An arginine on a loop of the target, a DUF669 domain-containing protein from Rickettsiales, offers a binder both a positive charge and a long flank to lie against. Elsewhere in the site are a helix bearing a tryptophan and several strands and loops. The binder is a 94-residue minibinder that presents mainly its first helix. All structures and binding effects described here are computed and await experimental testing.

Target sequence: MQFNDFNNAETSNFDLIKKGTIAKVQVKIKPGGYNDDEHGWTGAYVTKNEASDACYLNCEFTVLNGEHQGRKVWSLIGLYSSKNDNRWGNIGRGFIRAILNSSRGYSNTDESEKASQARKINSLAELDGIEFIAKIDVEIDRDGNDKNVIKTAIDPSHKAYLASEQRQAGSAVDNAVWG

Starting binder: EEEEEESSSSARIEKYKQALYFFYQQVRQVRAADEEEEEGDDDDDDDDDDDSTYSFTIKFYLLALTFLAELEKSDAEDDEQAFEKFKEKLDALQ

Computed backbone of the complex, before any changes:
Amino acid sequence: MQFNDFNNAETSNFDLIKKGTIAKVQVKIKPGGYNDDEHGWTGAYVTKNEASDACYLNCEFTVLNGEHQGRKVWSLIGLYSSKNDNRWGNIGRGFIRAILNSSRGYSNTDESEKASQARKINSLAELDGIEFIAKIDVEIDRDGNDKNVIKTAIDPSHKAYLASEQRQAGSAVDNAVWG
Amino acid sequence: EEEEEESSSSARIEKYKQALYFFYQQVRQVRAADEEEEEGDDDDDDDDDDDSTYSFTIKFYLLALTFLAELEKSDAEDDEQAFEKFKEKLDALQ
């Protein structure tokens, strides 16, 4: 046995989605049971671990179209942390903004009133089930294995946005046709 | 057939395992975002943080194992002290 030779080893994620893949996904928020009226958090979507003051959404993203249809990717969306002046919460809010731009069809630089309204939600329930165009990445998980994550959401200013939104389920369509 | 009578002890340790998962994800996301802002470059696909990320992941993993081993040997009253030590070491890991 060659314990230090990994050339023939397969990762536990040998069916990884290639880094940079752009696909339509749907969010499912796993209920965390926490509410906080001051933050407007209702519906028990938020998770708060009592060993920390951090609050987050535990999300499952399902690929809806293309050759990876049905694949699931898990990621957290940070909503609050006292560390680093709420850096994690700010990153999470930026990700939610990108999701709303993508889902509702507004460029991130669009400052019109309609775009401003599109970036507002009445509750976290509006994020549960929302569909958007994701850029999928590969990261190293806690155990040292490669795992897919959602890097960001892309909006209509991205060249692949329209094709990815319109791609048929299960098809392996490359975007070269749309030139 | 030997049954585990310490289901509350197993639940106690599982709570901290869930906290470790969350801490890892939180730190990873912040580190990734900070590195992108510091470089100011979105096209950074080659080898951008693989070595430093891999090194951090191994160090986190070893720190987490040490912490969990301490929980298994200690009484529940000592958990918060052990967890505070873990958090201090995690902060210093950077």
């Amino acid at each position: 046995m060659q314990f230090n030779d990994f050339n023939n080893a397969e990762t536990s994620n040998f069916d990884l989605i290639k880094k940079g893949t752009i696909a339509k996904v749907q969010v499912k928020i796993k209920p965390g049971g926490y509410n906080d009226d001051e933050h407007g958090w209702t519906g028990a979507y938020v998770t708060k671990n009592e060993a920390s003051d951090a609050c987050y959404l535990n999300c499952e993203f399902t690929v809806l179209n293309g050759e990876h249809q049905g694949r699931k990717v898990w990621s957290l969306i940070g909503l609050y942390s006292s560390k680093n002046d709420n850096r994690w919460g700010n990153i999470g809010r930026g990700f939610i903004r990108a999701i709303l731009n993508s889902s509702r069809g507004y460029s991130n630089t669009d400052e019109s009133e309609k775009a401003s309204q599109a970036r507002k939600i009445n509750s976290l329930a509006e994020l549960d089930g929302i569909e958007f165009i994701a850029k999928i990445d590969v990261e190293i998980d806690r155990d040292g294995n490669d795992k897919n994550v959602i890097k960001t959401a892309i909006d209509p200013s991205h060249k692949a946005y329209l094709a990815s939104e319109q791609r048929q389920a299960g098809s392996a369509v490359d975007n070269a046709v749309w030139g | 057939e030997e049954e585990e009578e310490e289901s509350s002890s197993s639940a106690r340790i599982e709570k901290y395992k869930q906290a470790l998962y969350f801490f890892y994800q939180q730190v990873r996301q912040v580190r990734a975002a900070d590195e992108e802002e510091e470089e100011g470059d979105d096209d950074d696909d080659d080898d951008d943080d693989d070595d430093s990320t891999y090194s951090f992941t191994i160090k986190f993993y070893l720190l987490a194992l040490t912490f969990l081993a301490e929980l298994e040997k200690s009484d529940a009253e000592d958990d918060e002290q052990a967890f505070e030590k873990f958090k201090e070491k995690l902060d210093a890991l950077q």

Each step alters the parent, the best design so far. The first combines Y24H and Q26E in helix 1. Binder Tyr24 hydrogen-bonds to the backbone of target Ile140 and Asp141 and lies against Asp141 and Arg142, while Gln26 hydrogen-bonds to target Ser81 and rests on Trp88. Judged against the parent, the pair confers diminished predicted binding. The variant cannot be placed reliably. Histidine's shorter reach or glutamate's charge could be responsible.

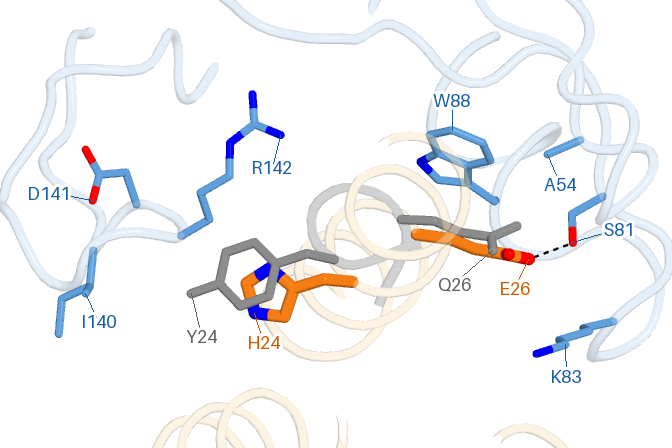
Y24H and Q26E near target Ser81, Trp88, Ile140, Asp141 and Arg142, with old side chains gray, new ones orange and target residues blue. The close-ups each come from a single predicted structure, whose polar contacts are dashed; the text counts only contacts that most of the models share.

The next change, F60N, replaces a helix 2 ring that lies against target Arg142. Set against the parent, the variant is predicted to be far inferior. No dependable binding mode emerges, perhaps because a small amide cannot cover the arginine as a ring does.

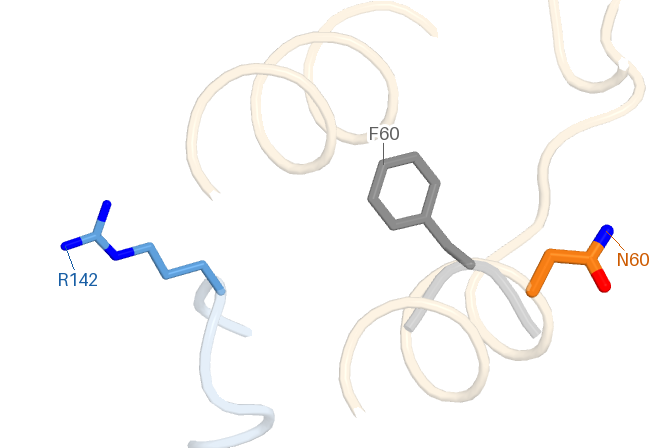
F60N beside target Arg142.

F23A trims a helix 1 side chain that contacts target Ser52. The predicted effect on binding is a decrease. The variant's placement is uncertain, and a methyl group may leave too little surface at this position.

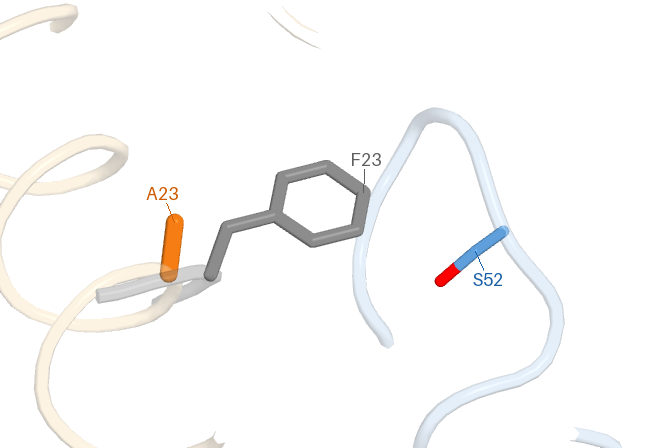
F23A beside target Ser52.

A33I and F60M come together, the former at a contact with target Ile91 and the latter again at Arg142. They confer greatly diminished binding in the model. No convincing complex forms. Losing the ring could be enough, although the branched isoleucine may also crowd Ile91.

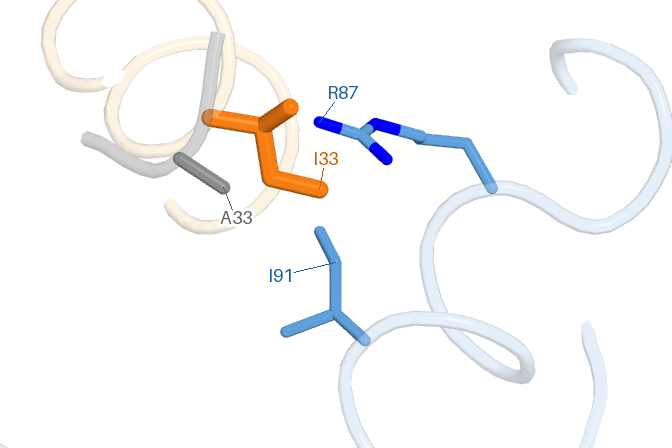
A33I laid onto the parent's pose, with target Arg87 and Ile91.

Q18A removes a glancing contact with target Asn49, while Y24D replaces the tyrosine that engages the Ile140 to Arg142 stretch. Computed binding is inferior to the parent's. The arrangement is unresolved. Aspartate is the likelier cause, since it lacks the ring and brings negative charge toward target Asp141, but it is not tested alone.

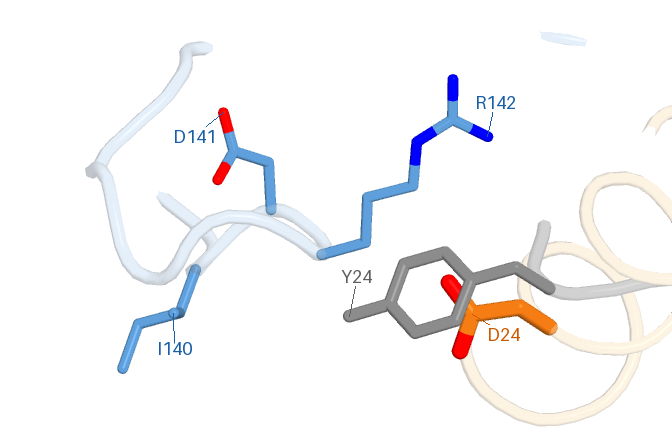
Y24D with target Ile140, Asp141 and Arg142.

K15L alters a helix 1 lysine that has no persistent contact with the target. The result is a large predicted decrease in binding. The model finds no trustworthy placement, and the contacts do not explain why.

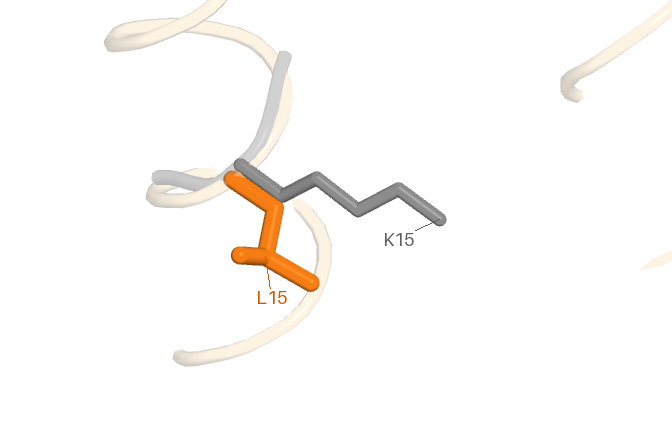
K15L laid onto the parent's pose, with no target residue close enough to draw.

The following step pairs Q29V with A33M. Binder Gln29 hydrogen-bonds to target Trp88 and the backbone of Leu76, and Ala33 sits against Ile91. The pair is predicted to weaken binding greatly. Where the variant sits is unclear. Valine cannot make those side-chain hydrogen bonds and methionine needs more room than alanine, so either may contribute.

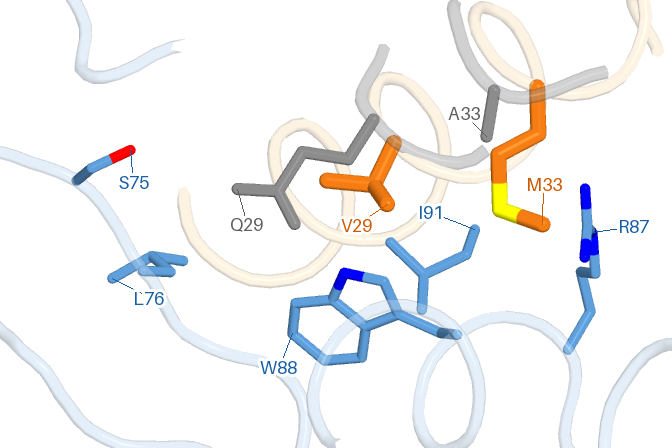
Q29V and A33M laid onto the parent's pose, near target Leu76, Trp88 and Ile91.

A19Y enlarges a helix 1 residue that only grazes target Asn49 and Ala51, while D46E alters a binder loop residue with no lasting target contact. Predicted binding is superior, and both changes pass into the new parent. Tyr19 now rests against Asn49 and Ala51, while Glu46 remains uninvolved. Binder Tyr21 also gains contact with Arg142, and Gln29 a hydrogen bond to target Ser75. The added ring probably fills unused space beside the target loop, though its effect is not isolated.

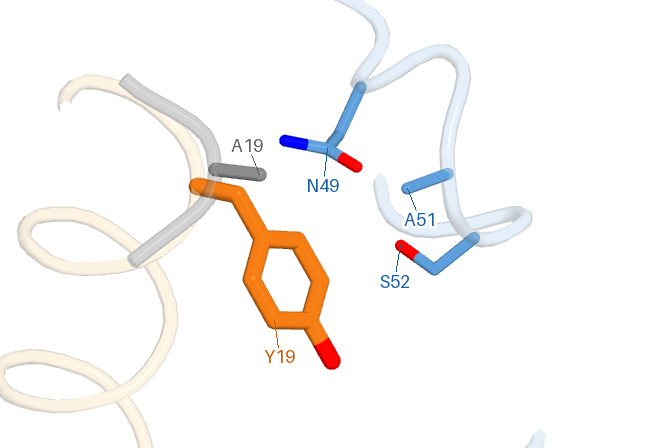
A19Y with target Asn49, Ala51 and Ser52.

F22Y and F60R replace two binder phenylalanines. Phe22 lies among target Asn49, Ala54, Tyr56 and Trp88, and Phe60 against Arg142. The computed effect is a large decrease in binding. The binder shifts, with Tyr22 keeping the same neighbours and Arg60 finding no steady partner. Binder Lys17 and Tyr61 now reach Arg142 and Ile58 meets Ile140, but Thr57 leaves Arg142 and the bond to Ser75 disappears. Loss of the ring at 60 fits all the substitutions there, and charge repulsion may add to it here.

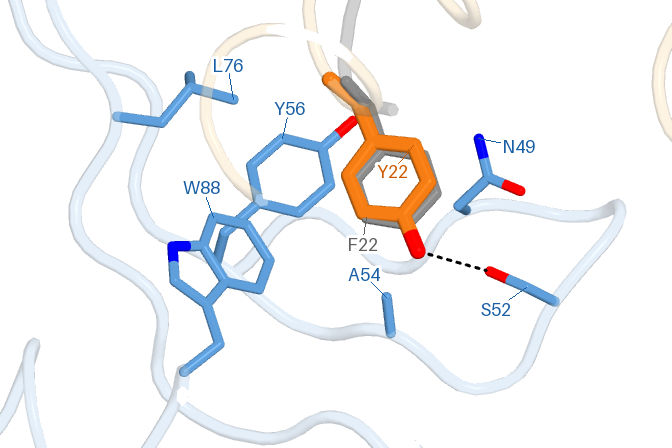
F22Y among target Asn49, Ala54, Tyr56 and Trp88.

Q29M, made alone, replaces the amide that hydrogen-bonds to target Ser75, Trp88 and the Leu76 backbone. It confers diminished predicted binding. The binder adopts a different pose, in which Met29 makes no sustained contact. Methionine is similar to glutamine in length, which suggests that the polar tip is what matters, consistent with the valine variant.

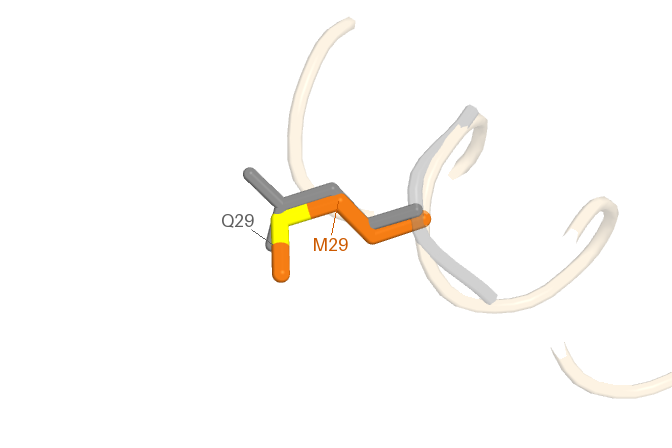
Q29M with the parent laid onto the new pose and no target residue close enough to draw.

Y24H returns with Y54R. Tyr24 hydrogen-bonds to the Ile140 backbone and lies along Ile140, Asp141 and Arg142, whereas Tyr54, in helix 2, just brushes Ile140. Modelled binding is far inferior to the parent's. The complex is poorly defined. Every variant lacking Tyr24 has lost ground, which points to the tyrosine, although each carries a second change.

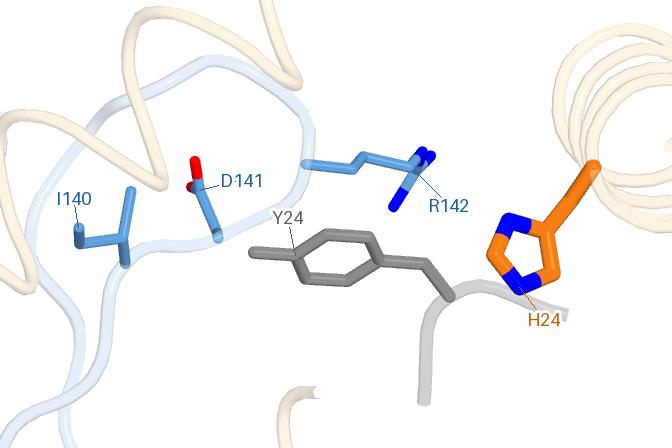
Y24H laid onto the parent's pose, with target Ile140, Asp141 and Arg142.

L20Q puts an amide in place of a helix 1 leucine that lightly touches target Arg142. The prediction is a large decrease in binding. The binder sits differently, with Gln20 skimming target Asn49 and Glu50. So slight an original contact hardly explains the loss, but leucine may help support the binder's own fold.

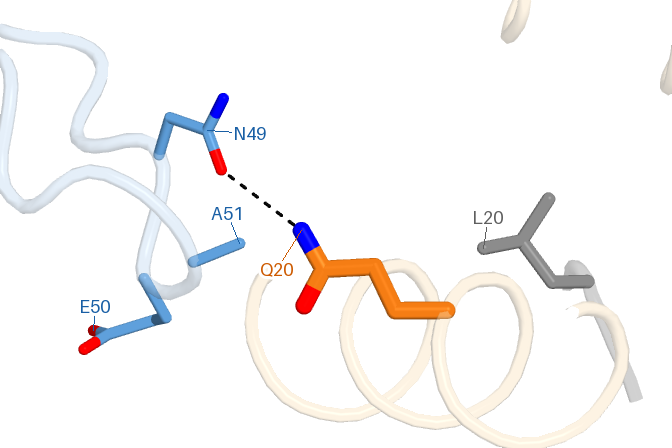
L20Q with the parent laid onto the new pose, near target Asn49, Glu50 and Ala51.

F22M exchanges the ring among target Asn49, Ala54, Tyr56 and Trp88 for a flexible chain. It confers improved predicted binding and is carried forward. Met22 keeps Ala54, Tyr56 and Trp88 and trades Asn49 for Leu76. Binder Tyr16 gains contact with Ala51 and Tyr19 with Ser52, while Gln29 loses its bond to Ser75. Methionine probably conforms to this largely nonpolar patch better than a rigid ring.

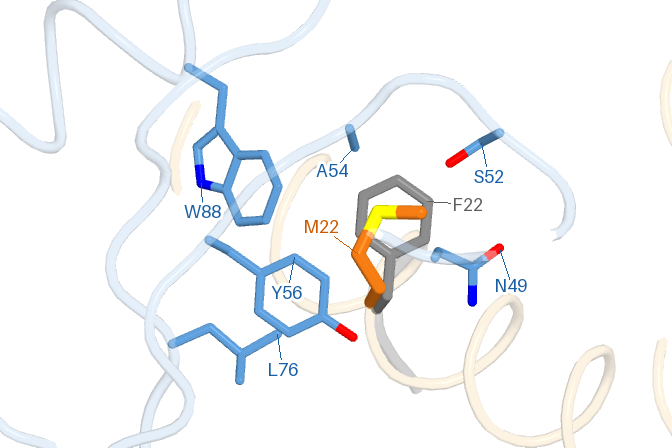
F22M among target Ala54, Tyr56, Leu76 and Trp88.

Q26D shortens the binder residue that bonds to Ser81 and rests on Trp88, and A33N makes the contact with Ile91 polar. Against the parent, expected binding is far inferior. The binder takes another pose, and neither new residue holds a target contact. Aspartate may be too short to reach Ser81 and asparagine ill suited to a hydrocarbon neighbour, but the effects cannot be separated.

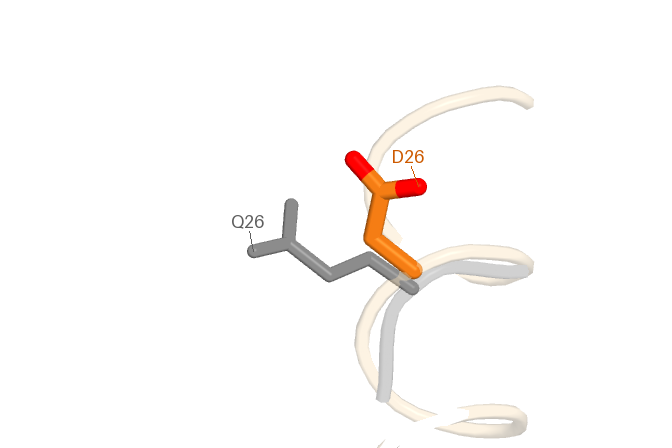
Q26D with the parent laid onto the new pose and no target residue close enough to draw.

Y21D and F23R replace two helix 1 rings with charges. Tyr21 lies against target Leu76 and Arg142, and Phe23 by now only grazes Lys83. The predicted effect is an increase in binding, and both changes are kept. Asp21 forms a salt bridge with Arg142, while Arg23 lies against Lys83 despite their like charges. Met22 picks up Asn49, and a backbone hydrogen bond between binder Lys15 and Asn49 is lost. The salt bridge is the plausible source of the gain, though it is not isolated. Arginine may preserve bulk at 23 that alanine did not.

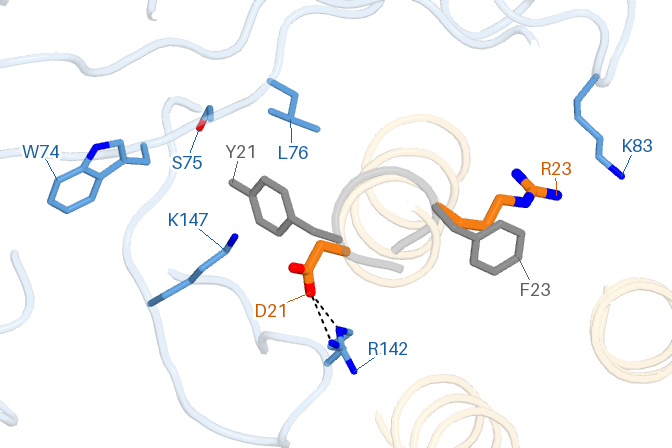
Y21D and F23R near target Leu76, Lys83 and Arg142.

The best design overall carries A19Y, Y21D, F22M, F23R and D46E. Its interface is modelled with confidence, and it is predicted to bind far better than the starting design.

Final binder: EEEEEESSSSARIEKYKQYLDMRYQQVRQVRAADEEEEEGDDDDDEDDDDDSTYSFTIKFYLLALTFLAELEKSDAEDDEQAFEKFKEKLDALQ

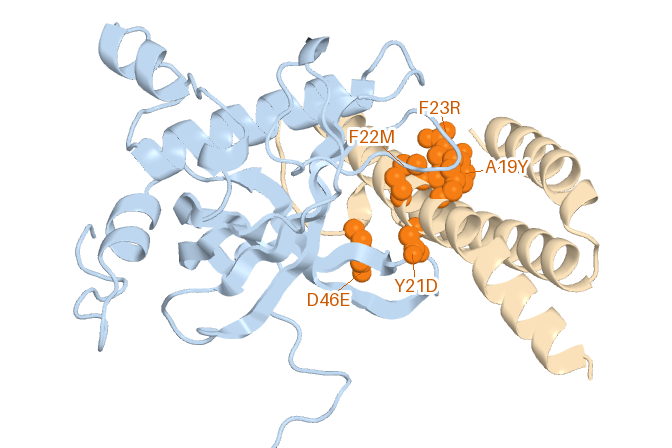
The final complex, with the target pale blue, the binder pale orange and the changed side chains as orange spheres.

The predictions favor a binder that surrounds target Arg142, with phenylalanine at 60, tyrosine at 24, leucine at 20 and, probably, an acid at 21. Around target Trp88 they favor flexible, nonpolar methionine at 22 and hydrogen-bonding glutamine at 29. Glutamine at 26 and small alanine at 33 also appear preferable, although both were changed only in pairs. Tyrosine at 19 suits the loop from Asn49 to Ser52. Salt bridges from binder Arg28 to Glu139, Asp34 and Glu37 to Arg87, Glu36 to Lys151 and Asp91 to Lys83 persist but are untested. The modelled outcomes argue against removing the rings at 24 and 60, making 29 nonpolar or 20 polar, shrinking 23 to alanine, or assuming that a residue with little initial contact, such as Lys15, is free to change.